Biochemist: A phenylalanine sits on a strand of human adiponectin, in the patch this 80-residue minibinder is modelled against.

The target sequence is GPGGSSAYVYRSAFSVGLETYVTIPNMPIRFTKIFYNQQNHYDGSTGKFHCNIPGLYYFAYHITVYMKDVKVSLFKKDKAMLFTYAAYQENNVDQASGSVLLHLEVGDQVWLQVYGEGERNGLYADNDNDSTFTGFLLYHDTN

The starting binder is MSEEERRHHTQVVIGPNGDGFTEAELEEAMEKLEERIKEIREENPDVRRIDIDLDRDGNTVTVRISADGKEIEVFEAELQ

Co-folded model of the target and the binder:
């Protein structure tokens, strides 16, 4: 157990990718390809990162845009904190990205969600072309 | 078609915005911003990135728009 202040190293990080294109908009995107998820704080079955250590976190996403426009929001709890709209250009594969620092409390959830219905979702994925979502604890709360 | 003619694309990024927006509020904001975004792209055909910062106080939102890192517009709007 702890014997004094700052006795423990806190880790929380994930880096995940899409293996299939998204078929259901307005719900958390499930990133099932795992590059890193050692603490299991990202839950691939729900598409949500779960905060277990309060502090300042960095989040970033890099999404491949193909065939149609993409609208992606990063949510914290029930609020969209960041929104990226990327217009598809014919005969192009493009990428769009967003990043943000967020302070989280234990129990907070963070996820990505495509916005809009049907033909407005150009978020592309296959086994060799990843759209990715990454996050990690930068500084834990000292209080 | 040349690669230069095909490489134009504009990304619009909205946020971060303090406590954020519900999905419904984001949809309303996007409806109000879409025409302005189209105008900015027409006025700035080479723009690669539009950043929109929404600073919220209740239902009043201060909107700050930057094109390729340069602030071009600031105004207030209301969400309902």
């Amino acid at each position: 157990g702890p014997g004094g202040s700052s006795a423990y190293v806190y880790r929380s990080a994930f880096s995940v990718g899409l293996e299939t294109y998204v078929t259901i908009p307005n719900m958390p995107i499930r990133f099932t390809k795992i590059f890193y998820n050692q603490q299991n704080h990202y839950d691939g079955s729900t598409g949500k990162f779960h905060c277990n250590i309060p502090g300042l976190y960095y989040f970033a996403y890099h999404i491949t845009v193909y065939m149609k426009d993409v609208k992606v929001s990063l949510f914290k709890k029930d609020k969209a904190m960041l929104f990226t709209y990327a217009a598809y250009q014919e005969n192009n594969v493009d990428q769009a990205s967003g990043s943000v620092l967020l302070h989280l409390e234990v129990g907070d959830q963070v996820w990505l969600q495509v916005y809009g219905e049907g033909e407005r979702n150009g978020l592309y994925a296959d086994n060799d072309n990843d759209s990715t979502f990454t996050g990690f604890l930068l500084y834990h709360d000292t209080n | 078609m040349s690669e230069e003619e095909r490489r134009h694309h504009t990304q619009v990024v909205i946020g971060p915005n303090g406590d954020g927006f519900t999905e419904a509020e984001l949809e309303e904001a996007m409806e109000k911003l879409e025409e302005r975004i189209k105008e900015i792209r027409e006025e700035n055909p080479d723009v690669r990135r539009i950043d929109i910062d929404l600073d919220r106080d209740g239902n009043t939102v201060t909107v700050r728009i930057s094109a390729d890192g340069k602030e071009i517009e600031v105004f207030e709007a209301e969400l309902q």

How do they meet?

Structural biologist: Every structure and binding effect here is computed, and none is measured. The binder's first strand pairs with the target strand carrying F83 and Y85, while its first helix lies over target F75, F83 and Y115.

Biochemist: What happens to binding if we put F21Q and R41Y into the binder?

Structural biologist: Predicted binding gets much weaker, so the starting design remains the current lead. Binder loop residue F21 makes a backbone hydrogen bond with target A80, and helix residue R41 grazes target A87 and Q89. The mutant has no reliable pose, and I can't separate the two mutations.

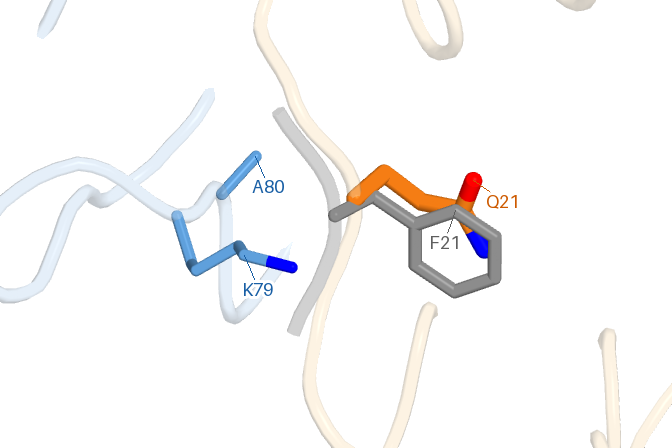
F21Q beside target K79 and A80, with the old side chain gray, the new one orange and target residues blue. Here and below, any dashes link polar atoms that lie close in one sampled model; some don't hold up in repeat predictions, and the text doesn't count them.

Biochemist: Would E4Y count as affinity-maturing?

Structural biologist: Yes, predicted affinity rises, and this becomes the current lead. Neither residue at this loop position touches the target steadily, so the contacts don't explain the gain.

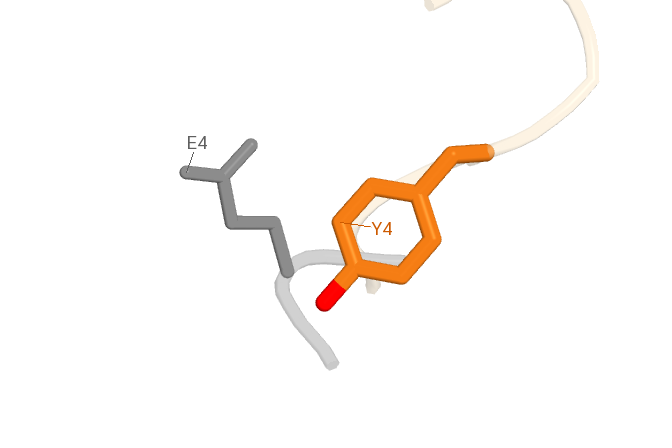
E4Y, with the old binder overlaid on the new pose and no target residue near enough to draw.

Biochemist: Would a mutant with V12I and R41Y lose its grip?

Structural biologist: No, its modelled grip stays about the same, and neither mutation is kept. Binder strand residue V12 packs against target Y85 and pairs with its backbone, whereas isoleucine rests against target F83, perhaps an even trade. Binder Y41 makes no lasting contact.

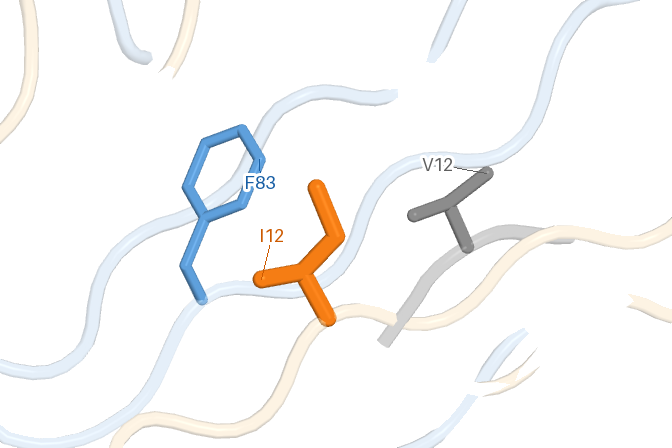
V12I beside target F83, with the old binder overlaid on the new pose.

Biochemist: Would I regret ordering I14V with G20K?

Structural biologist: Probably; predicted binding gets worse. Binder strand residue I14 lies against target F83 and hydrogen-bonds to its backbone. The mutant sits differently, with valine meeting target T23 and I24, while the loop lysine finds no steady partner. The shorter valine may anchor the strand less well, though losing glycine could also matter.

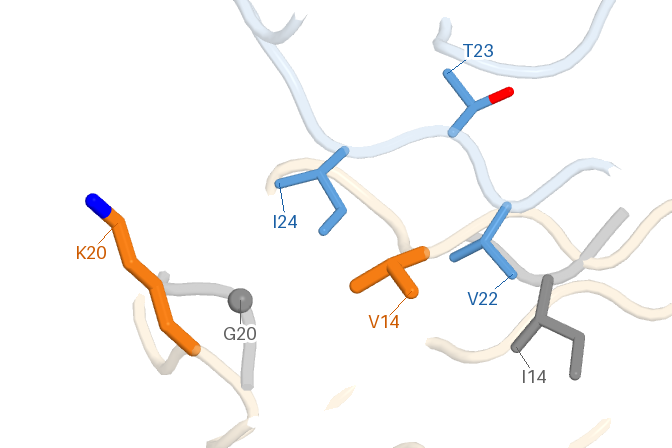
I14V and G20K with target V22, T23 and I24, the old binder overlaid on the new pose.

Biochemist: What do I14F and G20F do to the strength of the complex?

Structural biologist: They are predicted to weaken it greatly, leaving no dependable pose. A ring may crowd the spot where binder I14 meets target F83, or strain the loop where binder G20 skims target K79, A80 and M81.

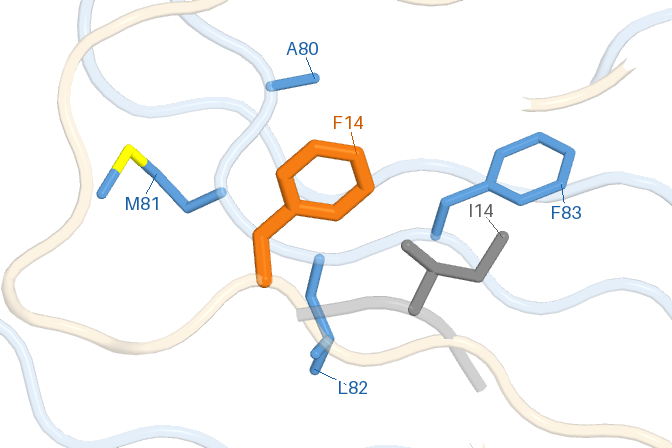
I14F overlaid on the earlier pose, beside target A80, M81, L82 and F83.

Biochemist: What happens if we go with E5G?

Structural biologist: Nothing really; computed binding is roughly unchanged, and the current lead stays. Neither glutamate nor glycine in this loop holds on to the target.

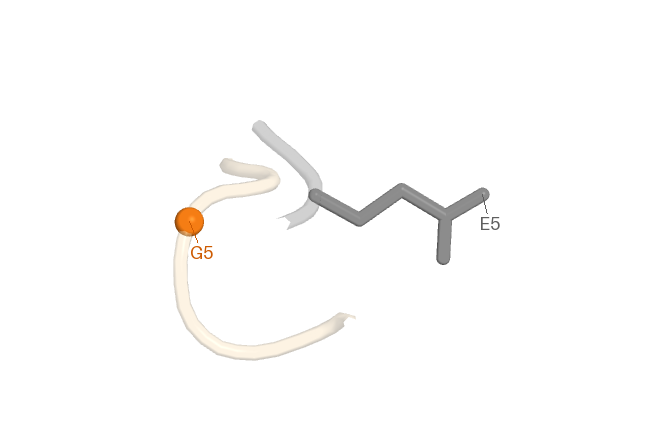
E5G, with no target residue near enough to draw.

Biochemist: Would T10Y with F21L mature affinity?

Structural biologist: Yes, predicted affinity improves, and both join E4Y in the current lead. Binder loop residue T10 only brushes target Y85 and A87. Tyrosine packs against both and forms a backbone hydrogen bond with that alanine. Binder L21 keeps the backbone bond to target A80, and binder R7 gains a salt bridge to target D69. The broad ring plausibly extends the interface, but neither mutation is tested alone.

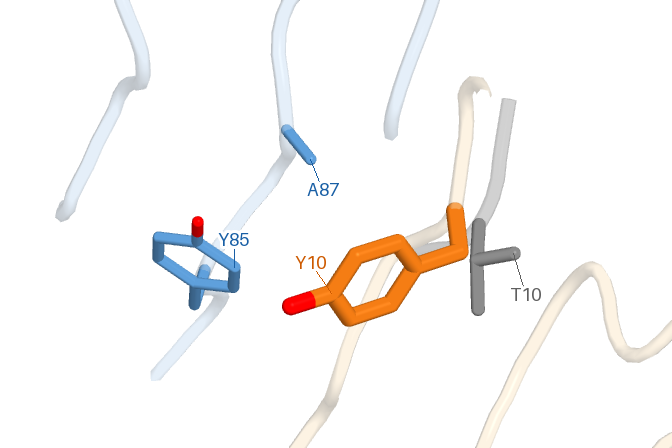
T10Y beside target Y85 and A87.

Biochemist: Would V12T with E27K loosen the grip?

Structural biologist: Yes, the expected grip loosens greatly. Threonine loses valine's packing and backbone bond with target Y85, the pose shifts, and binder H9 and Y10 lose their hydrogen bonds to target A87. In the helix, binder E27 has no steady contact in this lead, and lysine scarcely reaches target E117. A hydroxyl may suit the strand's nonpolar contact poorly, though the charge reversal could contribute.

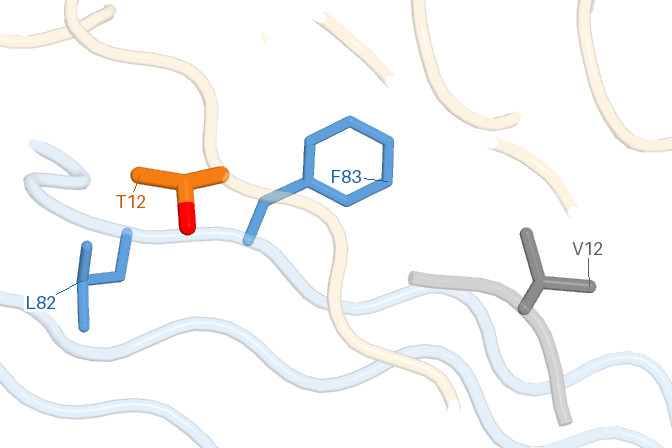
V12T near target L82 and F83, with the old binder overlaid on the new pose.

Biochemist: Is E3D with R7Q an order I'd regret?

Structural biologist: Probably; modelled binding worsens. Glutamine gives up arginine's salt bridge to target D69, and binder H9 loses its backbone hydrogen bond to target Q89. Binder position 3 makes no steady contact either way. Together they may unsettle this loop.

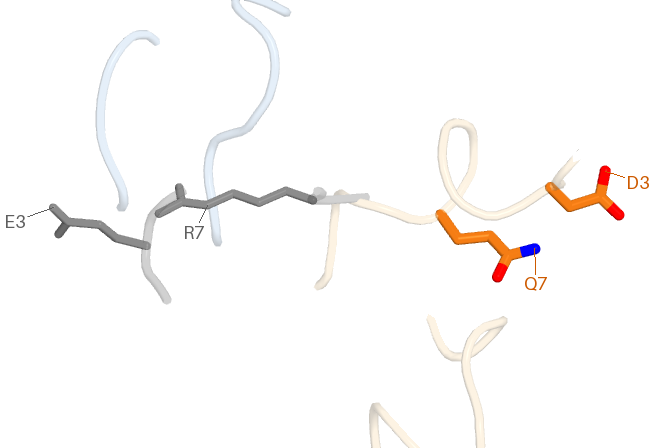
R7Q and E3D, with the old binder overlaid on the new pose and no target residue near enough to draw.

Biochemist: What does H8K do to the complex?

Structural biologist: It weakens it in the prediction. Histidine only skirts target A87 and Q89, and lysine just the latter. However, binder R7 loses its salt bridge and binder H9 its bond to the target A87 backbone, so histidine may help position its loop neighbours.

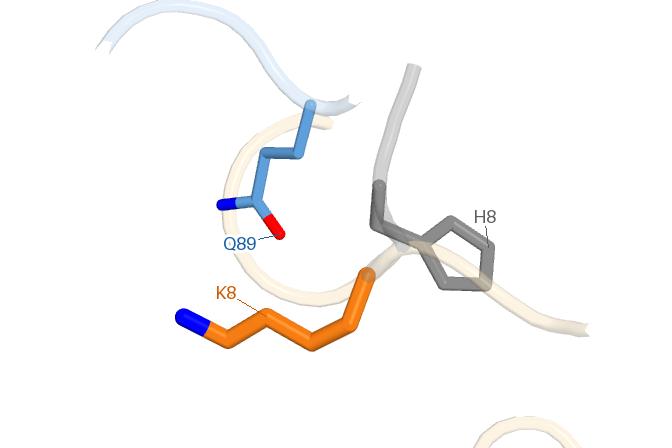
H8K beside target Q89.

Biochemist: What happens to binding with G15L and L26M?

Structural biologist: It is predicted to improve, and both enter the current lead. On the strand, leucine packs against target L82, which glycine hardly reaches. On the helix, methionine keeps leucine's contact with target F83 and adds target A80. The extra nonpolar contact seems to outweigh a lost hydrogen bond from binder E23 to target Q113, though each mutation's share is unknown.

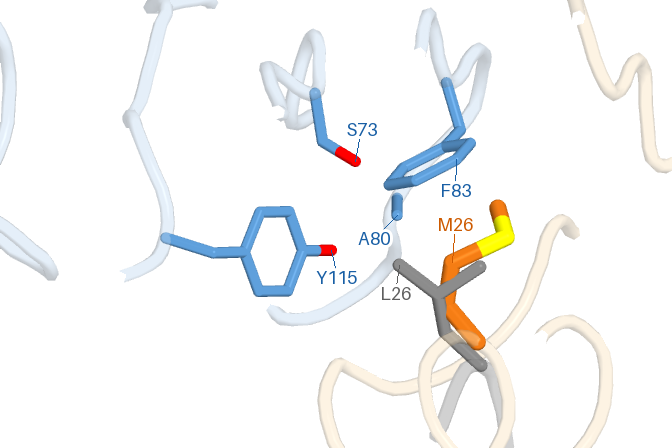
L26M among target S73, A80, F83 and Y115.

Biochemist: Would V12T with I14K be affinity-maturing?

Structural biologist: No, predicted affinity erodes sharply, and no credible pose emerges. The binder's valine and isoleucine cover target Y85 and F83, and polar or charged replacements are probably costly to bury there.

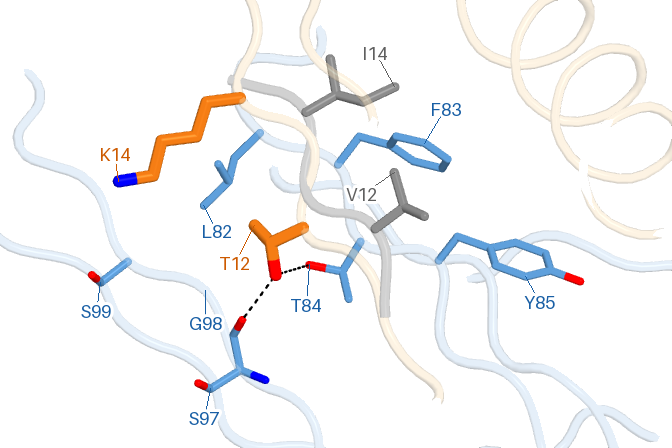
V12T and I14K near target L82 through Y85 and S97 through S99.

Biochemist: Would a Q11L and G18E mutant lose its hold?

Structural biologist: Yes, its modelled hold is far looser. Binder strand residue Q11 nestles against target A86 and A96 and hydrogen-bonds to the target S97 backbone, whereas leucine makes only glancing contacts. Binder loop position 18 grazes target M81 either way. Binder R7 and H9 also lose polar contacts, and a new salt bridge from binder E34 to target K71 apparently can't compensate.

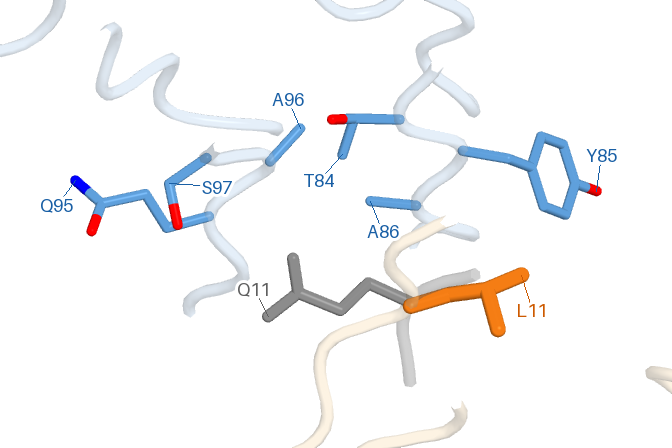
Q11L in the double mutant, near target T84 through A86 and Q95 through S97.

Biochemist: Would I regret ordering Q11L alone?

Structural biologist: Probably; predicted binding is far worse even without G18E. Leucine still meets target A86, but has no amide to bond with target S97. The binder's R7 salt bridge and its H9 bond to target Q95 go too, suggesting that glutamine holds this stretch in place.

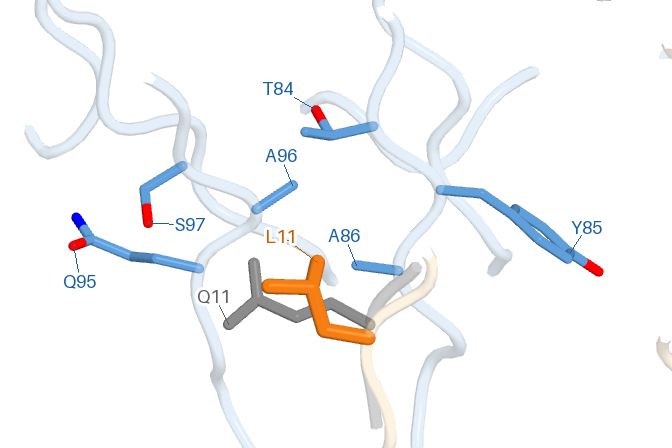
Q11L near target T84 through A86 and Q95 through S97.

Biochemist: What does R7Q alone do to the strength of the complex?

Structural biologist: Nothing notable is predicted, and the current lead keeps arginine. Glutamine loses the salt bridge to target D69 and the backbone bond to target Q89, so both look dispensable here. The earlier decline may reflect E3D, the combination or the different lead.

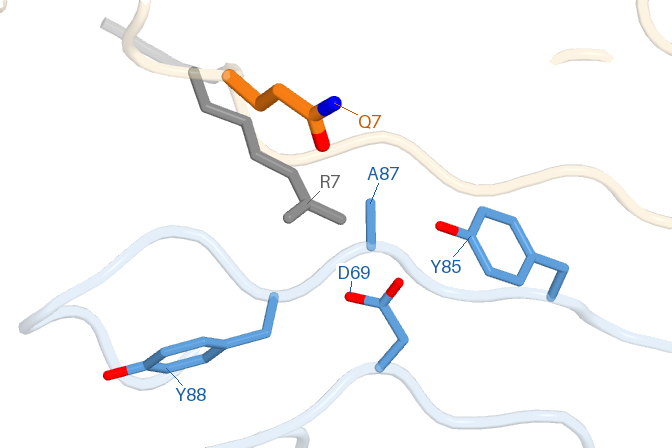
R7Q with target D69, Y85, A87 and Y88.

Biochemist: What happens if we go with E3D and I14K?

Structural biologist: Computed binding gets much weaker, with no trustworthy pose. Binder E3 has no steady contact to lose, so I suspect the charge replacing isoleucine against target F83, although I14K is never isolated.

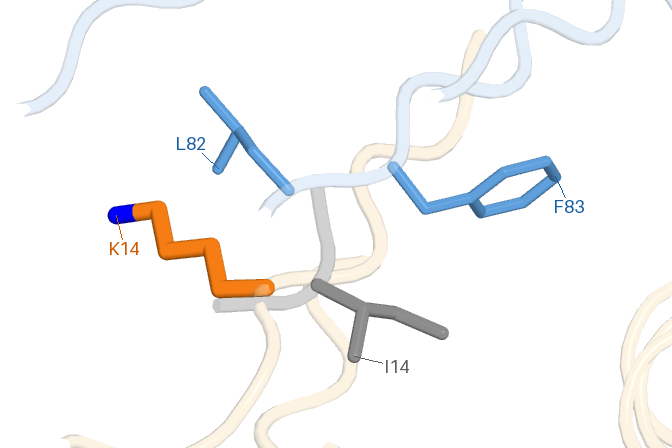
I14K beside target L82 and F83.

Biochemist: Which design comes out best?

Structural biologist: The one carrying E4Y, T10Y, G15L, F21L and L26M, predicted to bind far better than the start and with a confidently modelled interface.

Its sequence is MSEYERRHHYQVVILPNGDGLTEAEMEEAMEKLEERIKEIREENPDVRRIDIDLDRDGNTVTVRISADGKEIEVFEAELQ

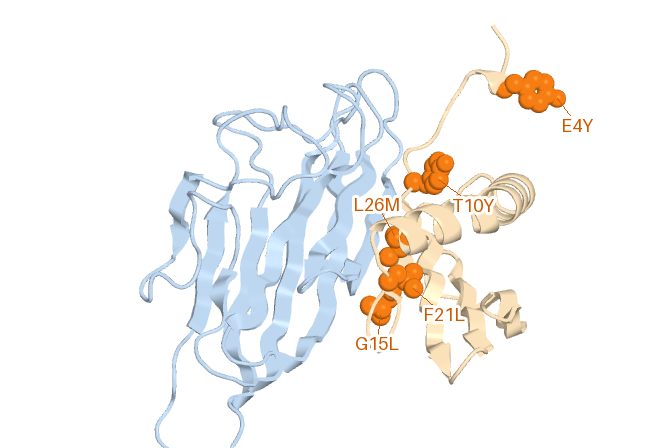
The final complex, with the target pale blue, the binder pale orange and side chains that differ from the start as orange spheres.

Biochemist: So what does this target want from a binder?

Structural biologist: The predictions favor a strand paired along target F83 and Y85, with branched nonpolar side chains at binder positions 12 and 14, and glutamine at 11 reaching the target S97 backbone. Around that core they favor histidine at binder position 8 and, on evidence from paired mutations, tyrosine at 10, leucine at 15 and 21, and methionine at 26. Tyrosine at 4 helps for no evident reason, while arginine at 7 looks optional. They disfavor leucine at 11, lysine at 8, and the combinations that make 12 or 14 polar, resize 14 while replacing glycine 20, or put glutamine at 21.